Interviewer: The target is a heme-binding protein from Hyphomicrobium, with this sequence: MSNLVKLATEKAARSEREAELLREDLLQKCTDALAVLGDNLAGYALVVWGKDGEMRTAYNAAQGPIGPALVPTLAADALNRHVAVMLAKKEDADAPG

The starting design is a 77-residue minibinder: SKAAIVAELKRQIAIFADHAHLKPANDEIKIKADPDDDEVVVQRDFVVKADPSLRFRVRASKNLVTHELILDYKNLN

This is the structural model for those sequences.
Amino acid sequence: MSNLVKLATEKAARSEREAELLREDLLQKCTDALAVLGDNLAGYALVVWGKDGEMRTAYNAAQGPIGPALVPTLAADALNRHVAVMLAKKEDADAPG
Amino acid sequence: SKAAIVAELKRQIAIFADHAHLKPANDEIKIKADPDDDEVVVQRDFVVKADPSLRFRVRASKNLVTHELILDYKNLN
Repeated sequence: MSNLVKLATEKAARSEREAELLREDLLQKCTDALAVLGDNLAGYALVVWGKDGEMRTAYNAAQGPIGPALVPTLAADALNRHVAVMLAKKEDADAPG
Repeated sequence: SKAAIVAELKRQIAIFADHAHLKPANDEIKIKADPDDDEVVVQRDFVVKADPSLRFRVRASKNLVTHELILDYKNLN
């Protein structure tokens, strides 16, 4: 009991630290890109995902160099991986106990 | 125009579904494009071609003020 609680607390702290570091890295990369582009910024594309496989895509690139298919294609790749996990779990659930 | 935005969102969903190997679950496409709303939404339900028991709701939206386009999906099982 006490060892399991300690391990769970340490995992939660590491997960929170990792999420904070990732957030800071993303902000820094965005800051760097904005510093290069300044007033010349014309669009963006963002694809982020969570630990549970949920995905958020957002973009604004009406006249930019990114083709209209890039973001939905990236999202489809994520769904394909999510489906593969669901099918693997379904096979495990149907397997002889 | 909102009609052009609806067409754009339908295209985004179609590209997504084609690459994800989905087929429409039915003929229904839900569209929200109210005149007083800053957001246009298109939504359609799909099933996985390889296993039609797996259902997903695909939603694409565009904000008329920010011009942000969002595409996401939700597991319906």

Designer: All structures here are predicted, and every verdict on binding is computed from their interfaces rather than measured.

Interviewer: What does Y73F do?

Designer: Tyr73, in the binder's fifth strand, rests against target Leu79. With its hydroxyl removed, the modelled interaction gets weaker, and no reliable binding pose emerges. The Leu79 contact doesn't explain this, since phenylalanine keeps the ring. The starting design remains the current lead.

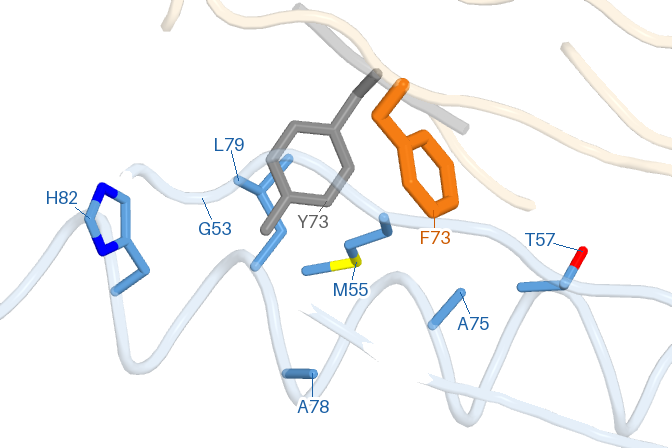
Y73F near target Met55, Ala75 and Leu79, with the old side chain in gray, the new one in orange and target residues in blue. Only one of the repeated predictions is pictured each time, with dashes for its possible hydrogen bonds; the text goes by what most predictions agree on, which may be fewer bonds.

Interviewer: And H21T?

Designer: His21 sits in a binder loop and only grazes target Asn80. The modelled interaction is essentially unchanged. Threonine makes the same marginal contact, which probably explains why, and the replacement isn't kept.

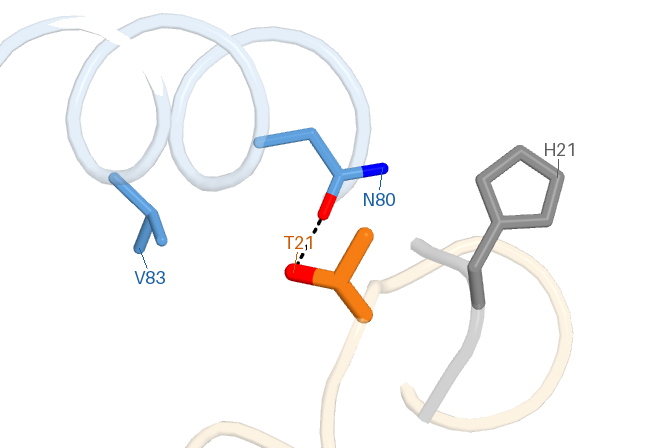
H21T beside target Asn80 and Val83.

Interviewer: What about I15N, in the binder's first helix?

Designer: Ile15 lies against target Ala69 and Pro72. The calculation disfavors this variant and cannot place it with confidence. Both target residues are nonpolar, so a polar amide is probably a poor substitute for isoleucine's branched hydrocarbon.

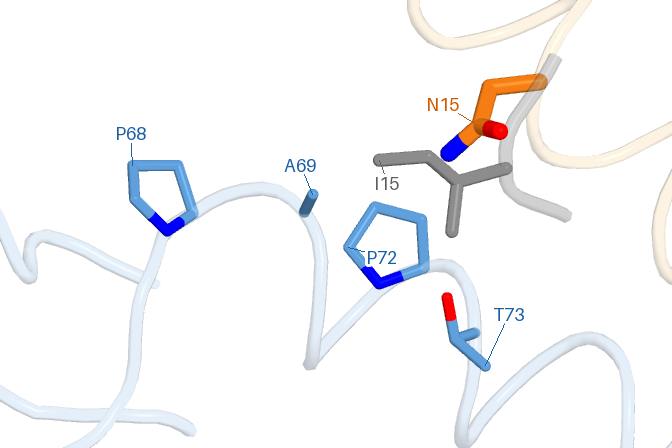
I15N with target Pro68, Ala69, Pro72 and Thr73.

Interviewer: One residue along, how does F16K fare?

Designer: Binder Phe16 covers target Pro72, Ala75, Ala76 and Leu79. Lysine makes the modelled interaction weaker and leaves the pose uncertain. The likely cost is trading a broad hydrophobic ring for a charge that this patch cannot compensate.

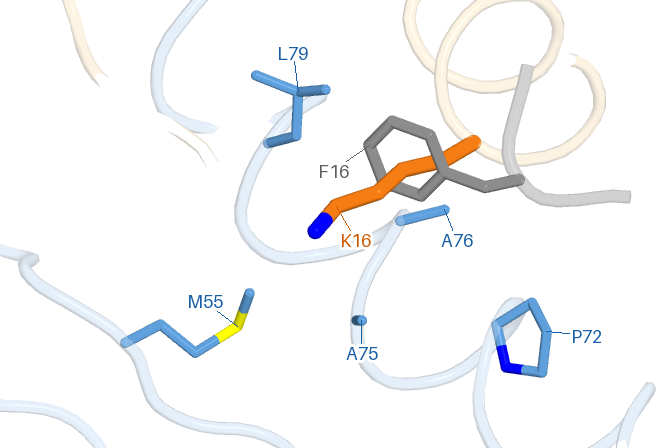
F16K among target Pro72, Ala75, Ala76 and Leu79.

Interviewer: Back in the fifth strand, what happens with Y73M?

Designer: This replaces the binder ring touching target Leu79 with a flexible, nonpolar chain. It is disfavored by the calculation, with no dependable pose. Hydrophobic character alone apparently isn't enough at this position.

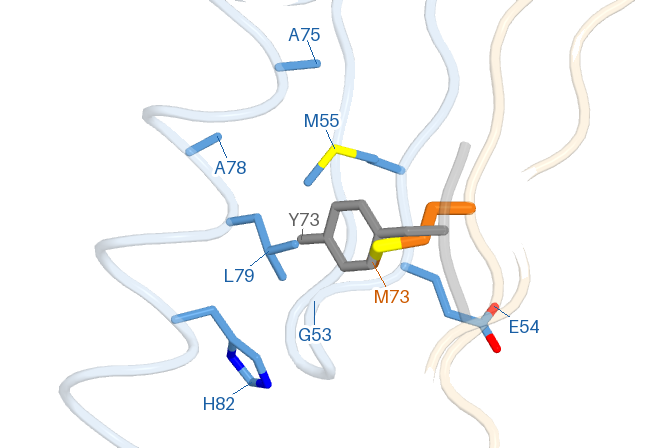
Y73M near target Met55, Ala75, Leu79 and His82.

Interviewer: How about L54I/E68R/L71A/Y73R together?

Designer: Binder Leu54 touches target Met86 and Leu87, and binder Glu68 touches target Ala58. Binder Leu71 pairs its backbone with target Thr57 and contacts Pro72, while binder Tyr73 meets target Leu79. The modelled interaction gets weaker, and the binder has no settled placement. Lost nonpolar packing is a plausible cause, but no single replacement can be blamed. The starting design is still the current lead.

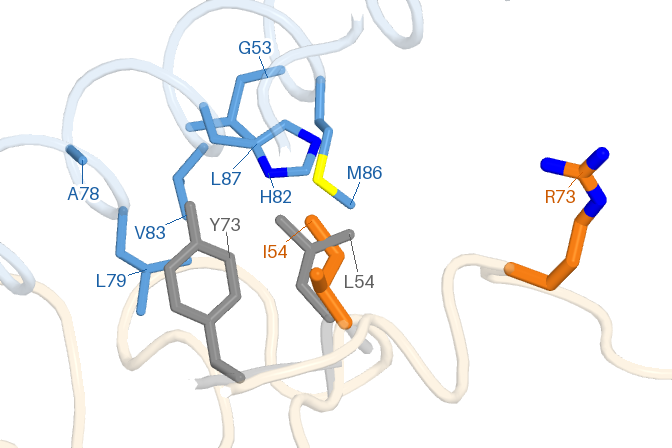
Y73R and L54I, laid onto the earlier design's pose, near target Leu79, Met86 and Leu87.

Interviewer: What does F56W do?

Designer: Phe56, in the binder's fourth strand, sits against Leu79, Val83 and Met86 on a target helix. With tryptophan, the modelled interaction gets stronger. The larger ring keeps those partners and also reaches target His82, so it probably fills this surface more completely. Elsewhere, binder Gln12 gains packing against target Tyr59, and binder Tyr73 against target Ala75, though binder Leu71 loses its backbone pairing with target Thr57. This variant becomes the current lead.

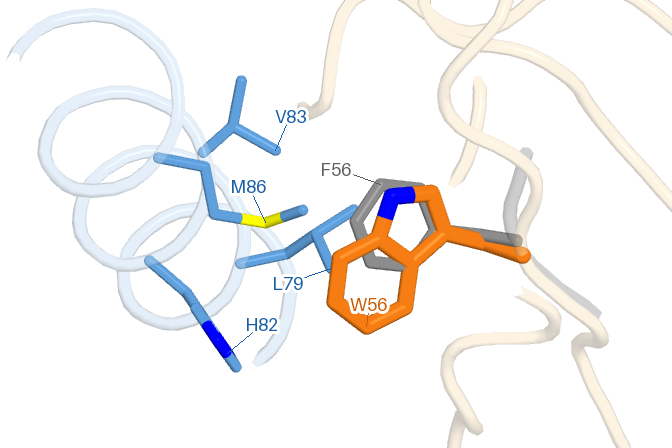
F56W with target Leu79, His82, Val83 and Met86.

Interviewer: On that background, what about H19K/D51N/L54M/I70R?

Designer: Binder His19 touches target Thr73 and hydrogen-bonds through its backbone to Asn80. Binder Asp51 forms a salt bridge with target Lys90 and, like binder Leu54, contacts target Leu87. Binder Ile70 rests on target Ala58. The calculation disfavors the set, so it is dropped. In the binder, Lys19 keeps histidine's contacts and Met54 packs more widely, but Asn51 loses the salt bridge and Arg70 comes close to the target's positive Arg56. Those electrostatic changes may contribute, though this variant doesn't separate them.

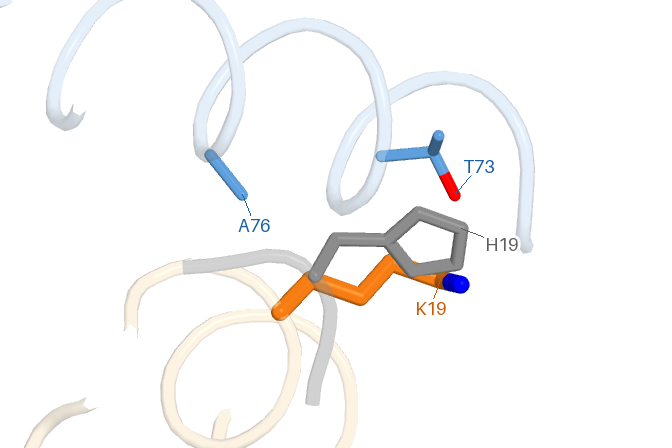
H19K beside target Thr73 and Ala76.

Interviewer: And Q12Y/I15N/E68Y/D72V?

Designer: Binder Gln12 hydrogen-bonds to target Tyr59 and the Pro68 backbone, and binder Ile15 covers target Ala69 and Pro72. Binder Glu68 meets target Ala58, while binder Asp72 just brushes target Met55. The modelled interaction becomes far weaker, without a trustworthy pose. I15N was already disfavored alone and may be part of the cause, but the others' shares are unknown.

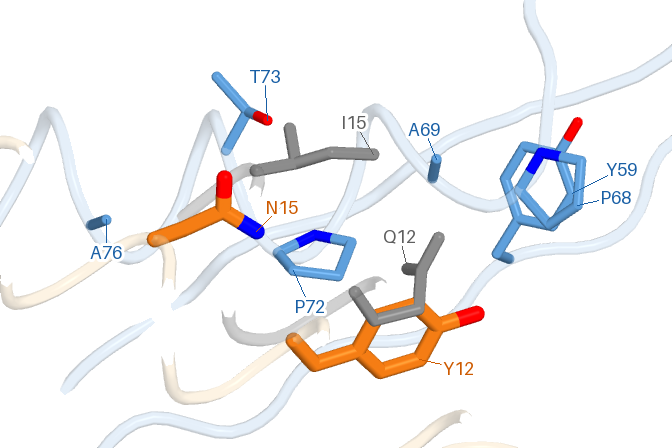
Q12Y and I15N near target Tyr59, Pro68, Ala69 and Pro72.

Interviewer: How does Y73F behave with the binder's Trp56 in place?

Designer: Binder Tyr73 now contacts target Met55, Ala75 and Leu79. The replacement is strongly disfavored by the calculation, and again the pose is unresolved. The hydroxyl seems to matter in this background, although those packing contacts don't reveal why.

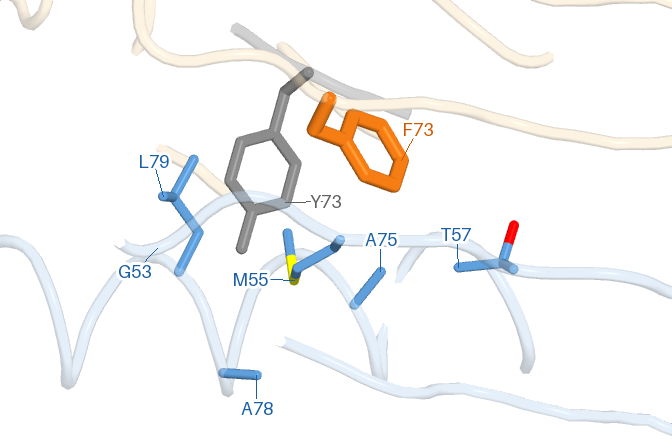
Y73F among target Met55, Thr57, Ala75 and Leu79.

Interviewer: What about its neighbour, with K74Y?

Designer: Binder Lys74 has no consistent contact with the target. Tyrosine makes the modelled interaction stronger. It only skims target Glu54, so the benefit may be indirect, perhaps reflecting tyrosine's preference for strands. Binder Phe16, Trp56 and Ile70 gain contacts with target Met55, Gly53 and Arg56, respectively. Meanwhile binder Gln12 lets go of target Tyr59, and Phe16 of target Pro72. The current lead now carries F56W/K74Y.

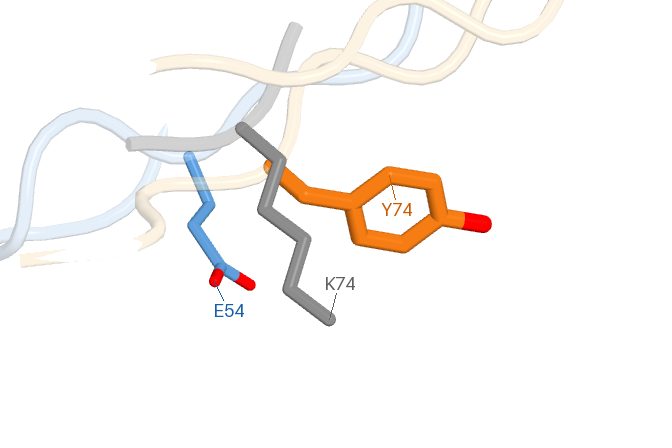
K74Y beside target Glu54.

Interviewer: What happens with H19R?

Designer: His19, in the binder's first helix, touches target Thr73, and its backbone bonds to target Asn80. The modelled interaction gets much weaker. Yet arginine keeps both contacts, reaches target Ala76 and forms a salt bridge with target Asp77. The contacts don't account for the result, and an attractive charge pair evidently doesn't guarantee a predicted gain.

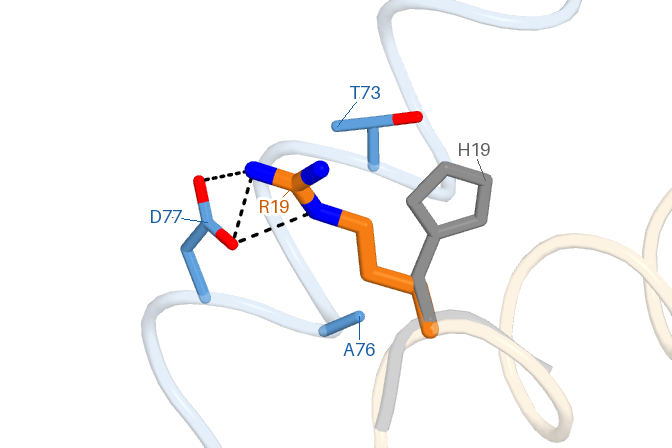
H19R with target Thr73, Ala76 and Asp77.

Interviewer: And I70R by itself?

Designer: Binder Ile70 lies against Arg56 and Ala58 on a target strand. The calculation strongly disfavors arginine. It loses that packing and sits near the like charge of target Arg56, while binder Leu71 loses the backbone pairing with target Thr57 that the current lead has. Repulsion may disturb the strand pairing in this setting. The current lead stays at F56W/K74Y.

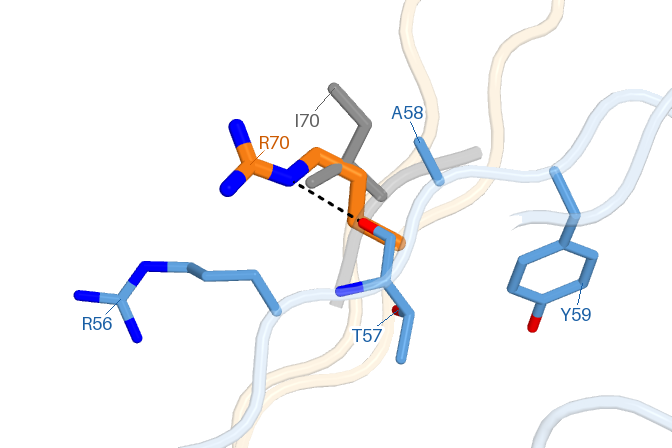
I70R alongside target Arg56, Thr57, Ala58 and Tyr59.

Interviewer: How does H19R/H21T/I70R/Y73F fare?

Designer: Beforehand, binder His19 contacts target Thr73 and Asn80, binder His21 grazes Asn80, and binder Ile70 covers target Arg56 and Ala58. Binder Tyr73 pairs backbones with target Met55, hydrogen-bonds to Thr57 and rests against that strand and Ala75. The modelled interaction gets stronger, and all four replacements join the current lead.

Binder Arg19 adds target Ala76 and a salt bridge with Asp77. Binder Thr21 now hydrogen-bonds to target Asn80 through both backbone and side chain. Binder Phe73 loses the Thr57 bond but keeps the Met55 pairing, and its backbone bonds to target Arg56. Binder Arg70 remains near that same positive residue.

Singly, three of these replacements were disfavored and one was neutral, so their effects appear to depend on one another. A small shift in the binder's seating could be responsible, but none earns the credit alone.

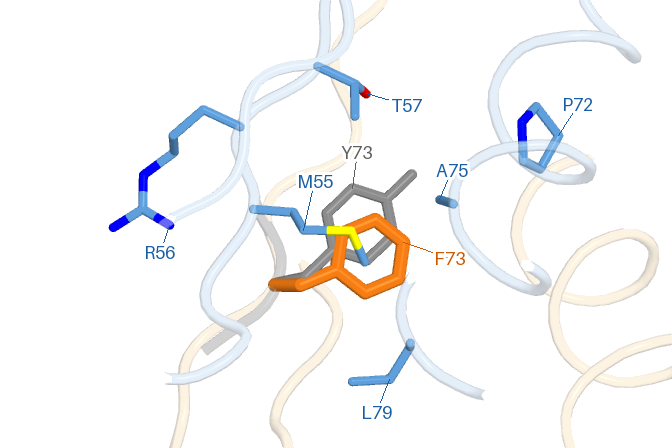
Y73F with target Met55, Arg56, Thr57 and Ala75.

Interviewer: What does A50F do?

Designer: Ala50, in a binder loop, makes only glancing contact with target Leu87. The modelled interaction is far weaker with phenylalanine, so alanine stays. The ring does settle against Leu87, which leaves the loss unexplained by contacts. Perhaps the loop accommodates the bulk poorly.

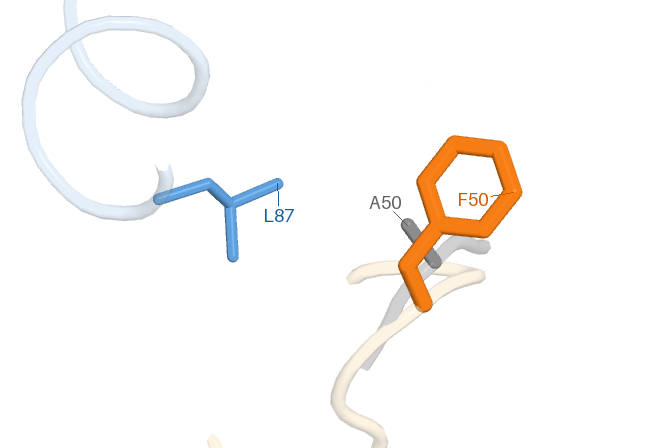
A50F beside target Leu87.

Interviewer: And E68S?

Designer: Binder Glu68 hydrogen-bonds to target Tyr44 and touches Ala58. The calculation has no real preference between the two designs. Serine only brushes target Tyr44, Tyr59 and Asn60, suggesting that glutamate's contacts add little overall. The replacement isn't carried forward.

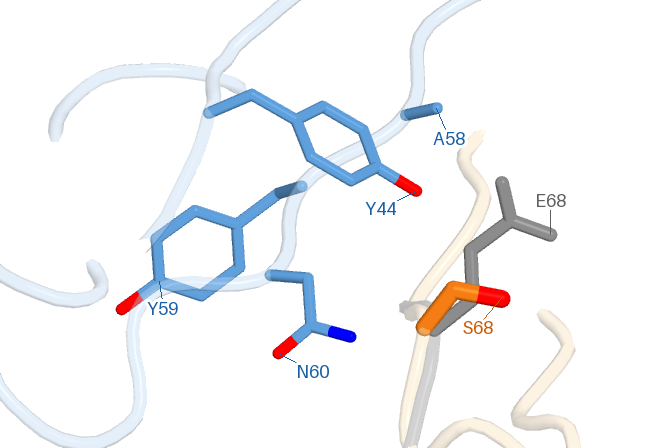
E68S near target Tyr44, Ala58, Tyr59 and Asn60.

Interviewer: Which design comes out best overall?

Designer: The one carrying H19R/H21T/F56W/I70R/Y73F/K74Y. Its modelled interaction is far stronger than the starting design's, and its interface is predicted with confidence.

Its sequence is: SKAAIVAELKRQIAIFADRATLKPANDEIKIKADPDDDEVVVQRDFVVKADPSLRWRVRASKNLVTHELRLDFYNLN

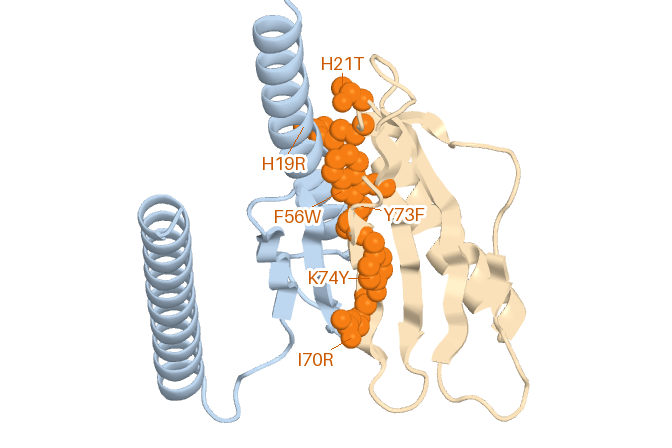
The whole final complex, with the target in pale blue, the binder in pale orange and side chains that differ from the start as orange spheres.

Interviewer: So what does this target want from a binder?

Designer: The predictions favor nonpolar cover along the target's helical surface from Ala69 to Met86. The binder supplies it with aliphatic Ile15, Leu22, Val48 and Leu54 and aromatic Phe16 and Trp56, where tryptophan is preferred to phenylalanine.

They also favor a binder strand paired with the target's. Binder Leu69, Leu71 and Phe73 make backbone bonds to target Tyr59, Thr57 and Met55, respectively. Binder position 73 is aromatic in every lead, with the choice of ring depending on context, and tyrosine is preferred to lysine at 74.

Polar contacts complete the interface: binder Gln12 with the target's Pro68 backbone, binder Arg19 with target Asp77, binder Thr21 with target Asn80, and binder Asp51 with target Lys90. Binder position 68 tolerates serine.

The predictions argue against polar or charged replacements like I15N and F16K on the hydrophobic face, and against a bulky ring at binder position 50. They also disfavor H19R, I70R or Y73F alone, while favoring them together with H21T, so each replacement is best judged in the sequence that will carry it.